# Mutations in a minibinder against a mycobacterial serine/threonine protein kinase

## The starting design

The starting design was a helical minibinder of 74 residues, modelled against a Mycobacterium serine/threonine protein kinase, possibly a single domain of it. All structures and effects on binding described here are a model's predictions, presumably reasonable but not measured.

Target sequence: MLVVAASAAAAIAAPPAAGADPVVDLMGRLPPGYSESSCHSLDGPLADPGAIAMVECLANSLPGGPTGARYTLFRDTGTLENLFKAIHSHHFKAAACPGSGSTPASWTRPDGKPGGSIACGEVEGDIAAVMWTNDSGPLFALAQGGSETNNLPGPGVDGLWQWWSSSVLPV

Starting binder sequence: SERKLLVALLDQGEEHPEKLSKFRRRQLAFVRKKLDANPDSVTNVEREAVISIFTADEIFDGGFNYTEIKRKAA

Predicted starting complex, target first:
């Protein structure tokens, strides 16, 4: 315990050093529940000027896990917050997340420090989603799955919220 | 009509592969192969995965117009 296990566990949680490949950095920040083949970096025409890495993932294996998600690492918080607001206003049929009175809402890390913003709802009015920012990174995430109206079997808003609360927030 | 939307999305992605990452193209190719062999073999999970590619594209990339593709397929 003294030398190996505790240091290794803490080191796994630590972000890569400055100047590291942003994709490697982003891969280390993903929520638990993905396998080695679940997620792939994006390249090519997928450009937001402030994005420095983008990863798309298939289904997350944990309870309520999304059937699809995109995680984006940004150079700065301002560009990230502009994207969050734009998506919330133009692509998101927002509803307050369970237990919240507003959308978007703030979320707080387990240590009590501010974490970022979160919203629940449906993207393009078709698929349930949860999207959030993490001021550490800074990172934008959109995780989706489920729709009763389109007979899509994913978790729905309630399932995604349960997943986020139990598997994303504590990290 | 669910099949009509699926076919329309696959057709759009295949017509414009330069607008999709390699990862997304592999996802579409997998579903197309199943659809061509036996349309009933395509699961709702696989159909959801295709829809998710195009809703994410409309949000982030602007390569396709998911809303218009869906309207035309209705």
């Amino acid at each position: 315990m003294l030398v190996v296990a505790a240091s290794a566990a803490a080191a796994i949680a630590a972000p890569p050093a400055a100047g590291a490949d942003p994709v490697v950095d982003l891969m280390g920040r993903l929520p638990p529940g993905y396998s080695e083949s679940s997620c792939h970096s994006l390249d090519g025409p997928l450009a937001d000027p402030g994005a420095i890495a983008m990863v798309e993932c298939l289904a997350n294996s944990l309870p309520g896990g999304p059937t699809g998600a995109r995680y984006t690492l940004f150079r700065d918080t301002g560009t990230l917050e502009n994207l969050f607001k734009a998506i919330h206003s133009h692509h998101f049929k927002a509803a307050a997340c369970p237990g919240s009175g507003s959308t978007p809402a703030s979320w707080t890390r387990p240590d009590g420090k501010p974490g970022g913003s979160i919203a629940c709802g449906e993207v393009e009015g078709d698929i349930a989603a949860v999207m959030w920012t993490n001021d550490s990174g800074p990172l934008f995430a959109l995780a989706q799955g489920g729709s009763e109206t389109n007979n899509l079997p994913g978790p729905g808003v309630d399932g995604l919220w349960q997943w986020w609360s139990s598997s994303v927030l504590p990290v | 009509s669910e099949r009509k939307l699926l076919v329309a999305l696959l057709d759009q992605g295949e017509e414009h592969p330069e607008k999709l990452s390699k990862f997304r193209r592999r996802q579409l190719a997998f579903v197309r192969k199943k659809l061509d062999a036996n349309p009933d073999s395509v699961t709702n999970v696989e159909r959801e995965a295709v829809i998710s590619i195009f809703t994410a594209d409309e949000i982030f990339d602007g390569g396709f117009n998911y809303t218009e593709i869906k309207r035309k397929a209705a």

The binder lay against the target's strands and neighbouring loops. Its second helix met target His40, Glu56 and Leu58. Its third helix ran from the target's Asn150–Gly154 loop to a largely hydrophobic patch around target Ile87, Phe140 and Leu142. Each subsequent design carried two mutations and was compared with the working design, the best so far, so neither mutation's effect was isolated.

## Ser21Asp and Arg26Ile

Binder Ser21, in a loop, grazed target Leu42 and Leu46, while Arg26 in the second helix brushed target His40. With Asp and Ile in their places, the design ranked far worse and could not be placed reliably on the target. Such faint contacts do not explain so large a drop.

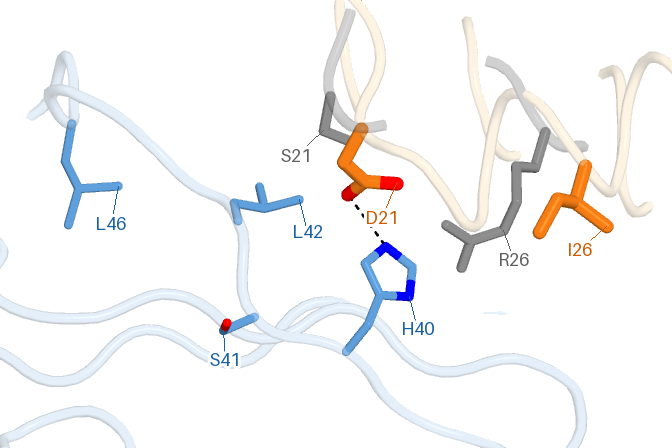
Ser21Asp and Arg26Ile are shown with target His40, Leu42 and Leu46, with old side chains in gray, new ones in orange and target residues in blue. Each close-up shows one of several predicted models, with close polar atoms joined by dashes; the text follows the consensus of the predictions, so the two can differ.

## Phe23Val and Glu48Gln

Binder Phe23 rested against target His40, Glu56 and Leu58. Glu48, in the third helix, lay against target Thr67, Gly145 and Leu152 and hydrogen-bonded to the backbone of target Gly146 and Gly154. Changing them to Val and Gln gave a design that ranked worse. Val23 reached only His40, and Gln48 traded the backbone bonds for one to target Thr67. Valine was probably too small to replace the ring, and an amide may suit backbone NH groups less well than a carboxylate.

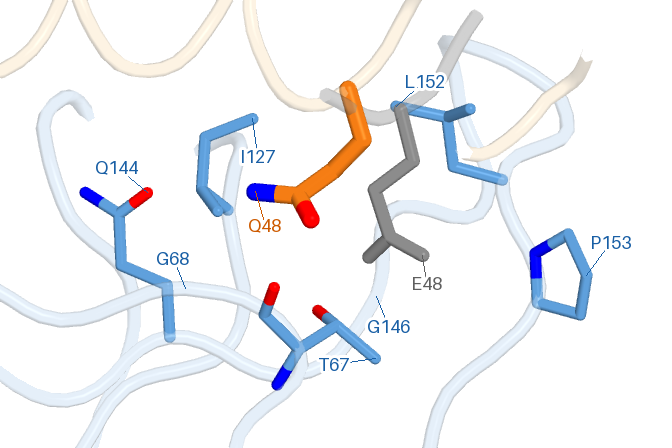
Glu48Gln is shown with target Thr67, Gly146, Leu152 and Pro153.

## Glu48Leu and Tyr66Ala

Leucine replaced binder Glu48, the link to the target's glycine backbone, and alanine replaced Tyr66, which skimmed target Glu124 from the fourth helix. The result ranked far worse, with no dependable binding position. Leucine's side chain cannot hydrogen-bond, a plausible cause, although losing the tyrosine ring may also have mattered.

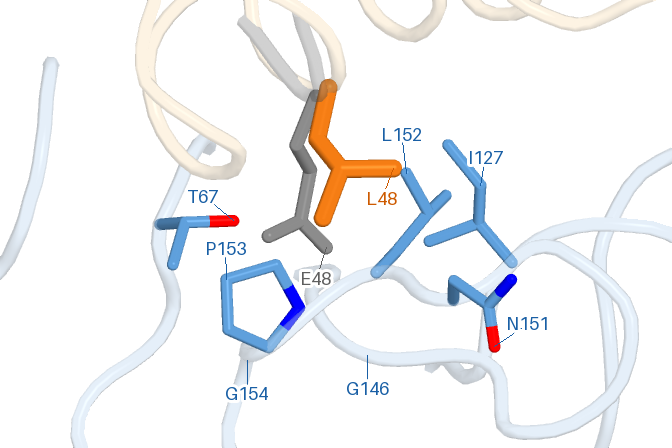
Glu48Leu, laid onto the earlier design's pose, is shown with target Thr67, Gly146, Leu152 and Gly154.

## Lys19Val and Glu58Tyr

Binder Lys19, a loop residue without lasting target contact, became Val. Glu58, which sat in the third helix against the like-charged target Glu124, became Tyr. This design ranked worse. Val19 made no lasting contact either, and Tyr58 still lay against Glu124. Any relief of repulsion may have been outweighed elsewhere: binder Lys70 lost its salt bridge to target Asp126, and binder Phe60 left target Leu142, though some new polar contacts formed.

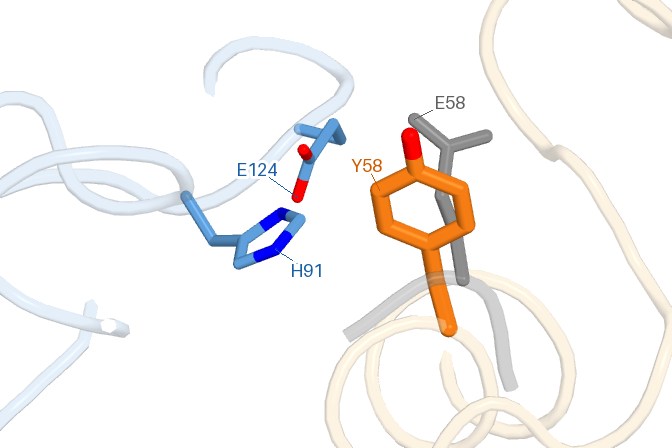
Glu58Tyr is shown with target His91 and Glu124.

## Glu48Pro and Asp61Ser

Binder Glu48, bonded to target Gly146 and Gly154, was changed to Pro. Loop residue Asp61, which touched target Leu46 and formed a salt bridge with target Arg70, was changed to Ser. The pair ranked far worse and left the binder's position uncertain. Both carboxylates were gone, and proline probably also disturbed the third helix.

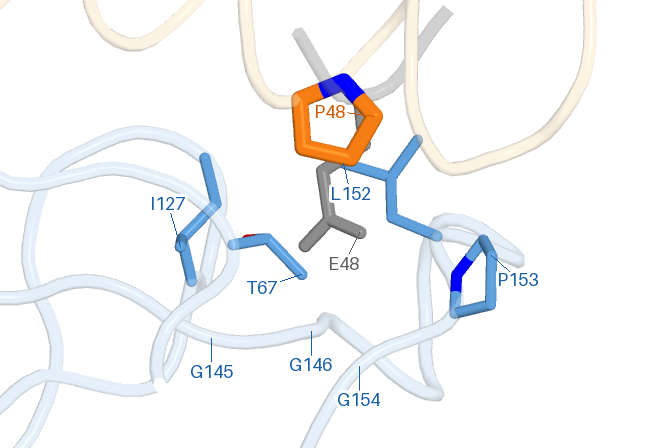
Glu48Pro is shown with target Thr67, Gly146, Leu152 and Gly154.

## Gln27Ile and Ile59Tyr

Binder Gln27, which leaned on target Leu58 from the second helix, became Ile. Ile59, nestled among target Ile87, His91 and Val123, became Tyr. The design ranked far worse, and no trustworthy complex emerged. Tyrosine may have fitted poorly in a recess shaped to suit isoleucine, but a cost from Ile27 could not be excluded.

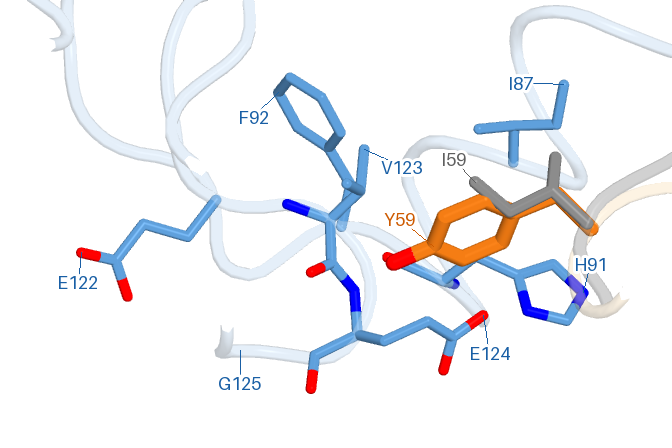
Ile59Tyr, laid onto the earlier design's pose, is shown with target Ile87, His91 and Val123.

## Arg26His and Glu48Trp

Histidine replaced binder Arg26, at the edge of target His40, and tryptophan replaced Glu48, beside the target's Gly146 and Gly154. This combination ranked far worse and lacked a credible placement. The indole ring could not mimic a carboxylate's hydrogen bonds and may have crowded the loop.

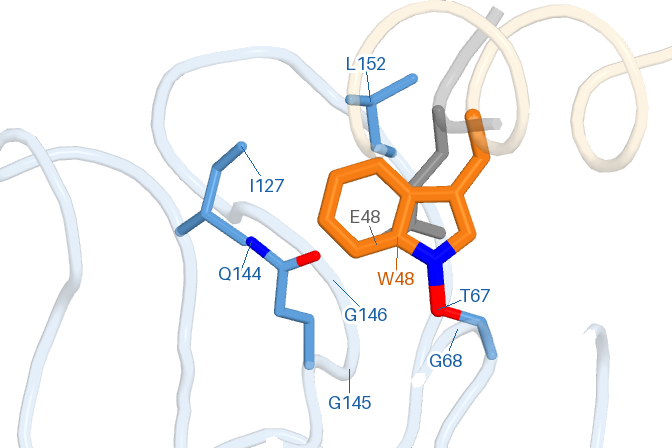
Glu48Trp is shown with target Thr67, Gly145, Gly146 and Leu152.

## Glu48Ile and Glu58Trp

Two binder glutamates were mutated: Glu48, which bonded to the target backbone, to Ile, and Glu58, which faced target Glu124, to Trp. The design ranked far worse, its docking unresolved. Isoleucine could not supply the backbone bonds, and a large aromatic residue at 58 may have added to the cost.

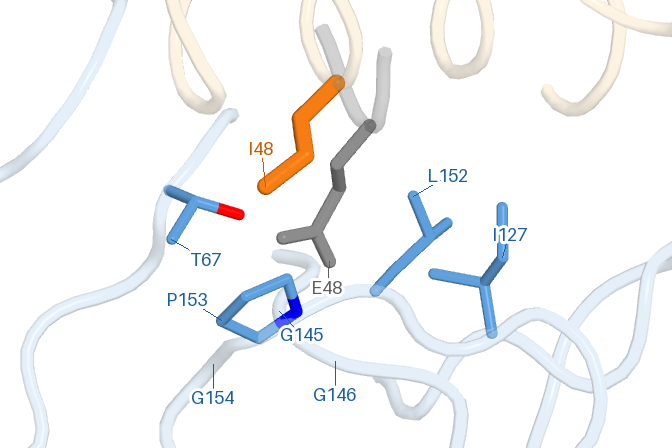
Glu48Ile is shown with target Thr67, Gly146, Leu152 and Gly154.

## Phe23Lys and Phe60Leu

Binder Phe23, spanning target His40, Glu56 and Leu58, became Lys. Phe60, seated in the third helix against target Arg70, Ile87, Phe140 and Leu142, became Leu. Without these rings the design ranked far worse and had no reliable pose. Lysine and leucine probably covered those surfaces less well than a flat ring.

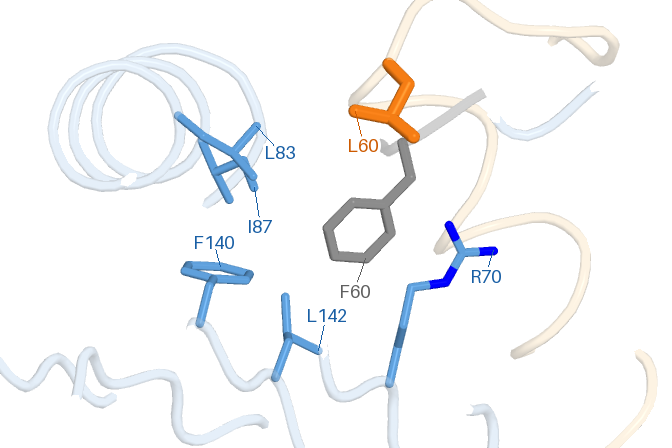
Phe60Leu, laid onto the earlier design's pose, is shown with target Arg70, Ile87, Phe140 and Leu142.

## Arg24Gln and Asn44Asp

Binder Arg24, in the second helix, formed a salt bridge with target Glu56 but lay near the like-charged target Arg70. Asn44, in the third helix, touched target Pro153. With Gln and Asp at these positions, the design ranked better and became the working design.

Gln24 hydrogen-bonded to Glu56, and Asp44 stayed against Pro153. Binder Ala56, Ile59 and Phe60 gained contact with target Arg70, Leu142 and Met54, respectively, although Phe60 left target Ile87. A neutral amide may have kept a polar link while easing repulsion from Arg70; Asp44 could also have contributed.

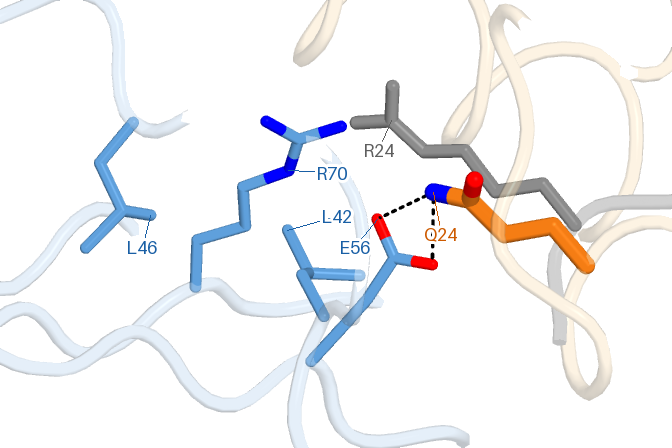
Arg24Gln is shown with target Glu56 and Arg70.

## Ile59Leu and Tyr66Ile

In the new working design, binder Ile59 contacted target Ile87, His91, Val123 and Leu142, and Tyr66 lay over target Glu124 and Gly125. Substituting Leu and Ile produced a design that ranked far worse and could not be positioned with confidence. Leucine differs from isoleucine only in branching, so the recess may be selective for shape, or the tyrosine may have been the greater loss.

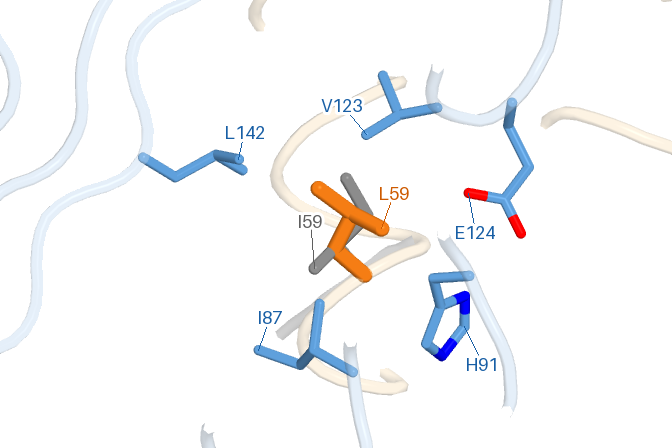
Ile59Leu, laid onto the earlier design's pose, is shown with target Ile87, His91, Val123 and Leu142.

## Arg47Gln and Glu48Arg

Binder Arg47 hydrogen-bonded to the backbone of target Asn150 and Asn151, and Glu48 to target Thr67 and the Gly146 and Gly154 backbone. Changed to Gln and Arg, they gave a design that ranked far worse. Gln47 only grazed Asn151. Arg48 bonded to the backbone of target Pro153 but lost the glutamate's hydrogen bonds. This stretch of the target appeared to prefer a long donor at 47 and a charged acceptor at 48.

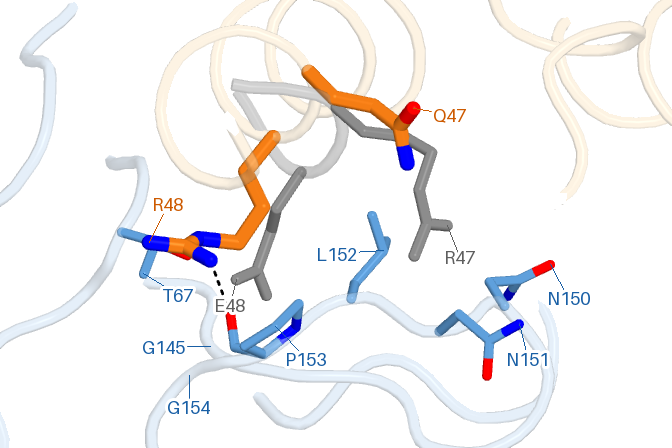
Glu48Arg and Arg47Gln are shown with target Thr67, Asn150, Asn151, Pro153 and Gly154.

## Ser52Met and Phe60Trp

Binder Ser52, in the third helix, lightly touched target Thr67, Gly68 and Gln144, while Phe60 rested on target Met54, Arg70 and Phe140. Enlarging them to Met and Trp led to a design that ranked far worse. Met52 reached target Ile127, Gln144 and Gly145, and Trp60 added target Thr72 and Leu83, but binder Ile59 lost target Leu142. The added contacts did not account for the drop; the larger ring may have shifted the helix.

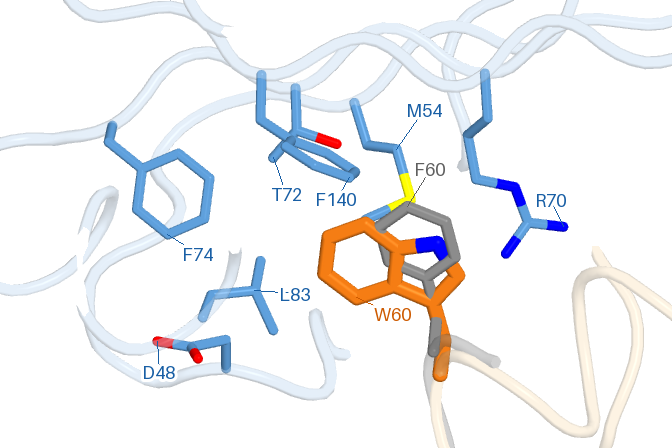
Phe60Trp is shown with target Met54, Arg70, Thr72, Leu83 and Phe140.

## Ser52Phe and Asp57His

Binder Ser52, in slight contact with target Thr67, Gly68 and Gln144, became Phe. Asp57, which brushed target Arg70 from the same helix, became His. The design ranked better and was adopted as the working design.

Phe52 spread over target Glu56, Gly68, Ala69 and Gln144, whereas His57 made no persistent contact. Binder Phe60 regained target Ile87, although Ile59 lost target Leu142. The ring at 52 was the likelier contributor: glycine and alanine leave a shallow surface that a flat side chain can cover, and methionine had reached in another direction.

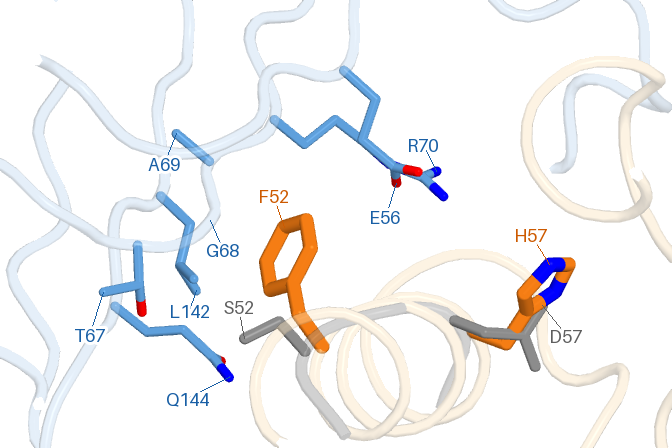
Ser52Phe and Asp57His are shown with target Glu56, Gly68, Ala69, Arg70 and Gln144.

## Gln27Tyr and Thr67Ser

Binder Gln27, by then only skimming target Leu58, was changed to Tyr. The binder's own Thr67, hydrogen-bonded from the fourth helix to target Glu124, was changed to Ser. This design ranked better, and both mutations were carried forward.

Tyr27 settled against Leu58, while Ser67 kept only a faint contact with Glu124. Binder Ile59 recovered target Leu142. Covering the leucine with a ring may have outweighed the lost hydrogen bond. Hydrophobicity alone was no guarantee, since the earlier Ile27 design had fared poorly.

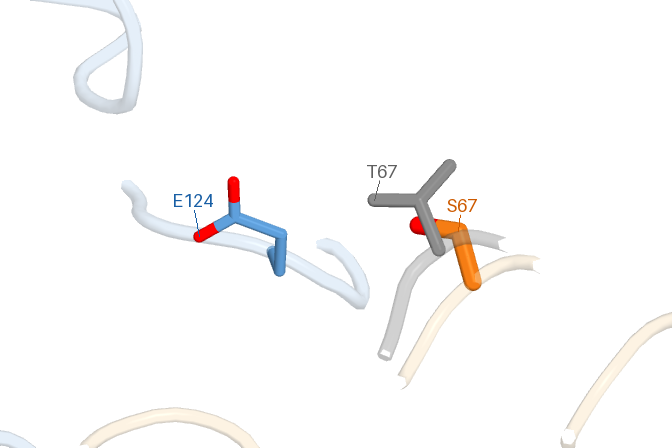
Thr67Ser is shown with target Glu124.

## Phe60Val and Tyr66Arg

Binder Phe60, contacting target Met54, Arg70, Ile87, Phe140 and Leu142, became Val, and Tyr66, lying against target Glu124, became Arg. The design ranked far worse, so the working design stood. Val60 retained only Met54 and Arg70, probably leaving the hydrophobic patch underfilled. Arg66 made no stable contact despite the nearby negative charge.

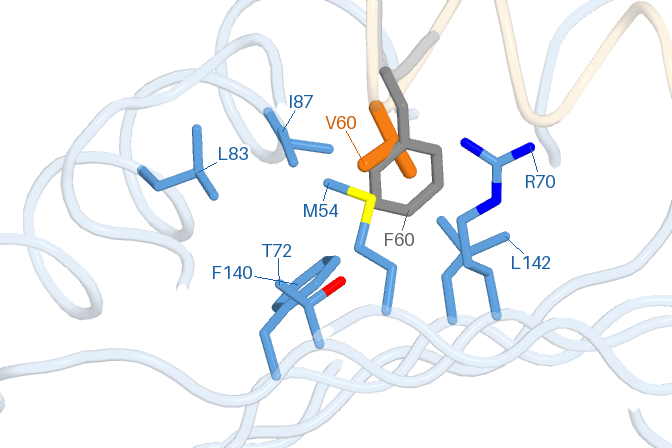
Phe60Val is shown with target Met54, Arg70, Ile87, Phe140 and Leu142.

## The final design

The best design carried Arg24Gln, Gln27Tyr, Asn44Asp, Ser52Phe, Asp57His and Thr67Ser. It ranked far better than the start, and its interface was predicted with confidence.

Final binder sequence: SERKLLVALLDQGEEHPEKLSKFQRRYLAFVRKKLDANPDSVTDVEREAVIFIFTAHEIFDGGFNYSEIKRKAA

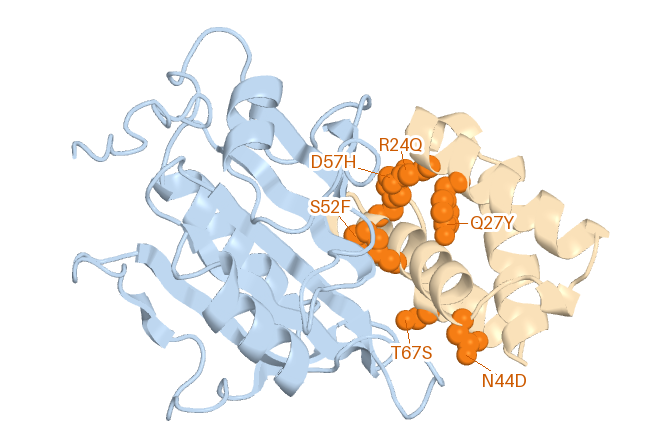
The final complex is shown with the target in pale blue, the binder in pale orange and side chains that differ from the start as orange spheres.

## What the predictions favor

The binder's third helix carried most of the modelled interface. The predictions favor Glu48 for bonding to the backbone of target Gly146 and Gly154, with Arg47 beside it reaching target Asn151. Further along, they favor Phe52 over target Gly68 and Ala69, Ile59 among target Ile87, His91 and Val123, and Phe60 against target Phe140 and Leu142.

In the second helix, they favor aromatic residues at 23 and 27 around target Leu58, and a neutral hydrogen-bonding residue at 24, near target Glu56 and Arg70. In the fourth, they favor keeping Tyr66 against target Glu124.

The changes to avoid are replacing binder Glu48, even with glutamine, altering the size or branching of residues 59 and 60, removing the rings at 23 and 66, and placing aromatics at 58. Because all mutations came in pairs, these preferences remain inferences, best supported at 48 and 60, where varied replacements consistently accompanied a worse ranking.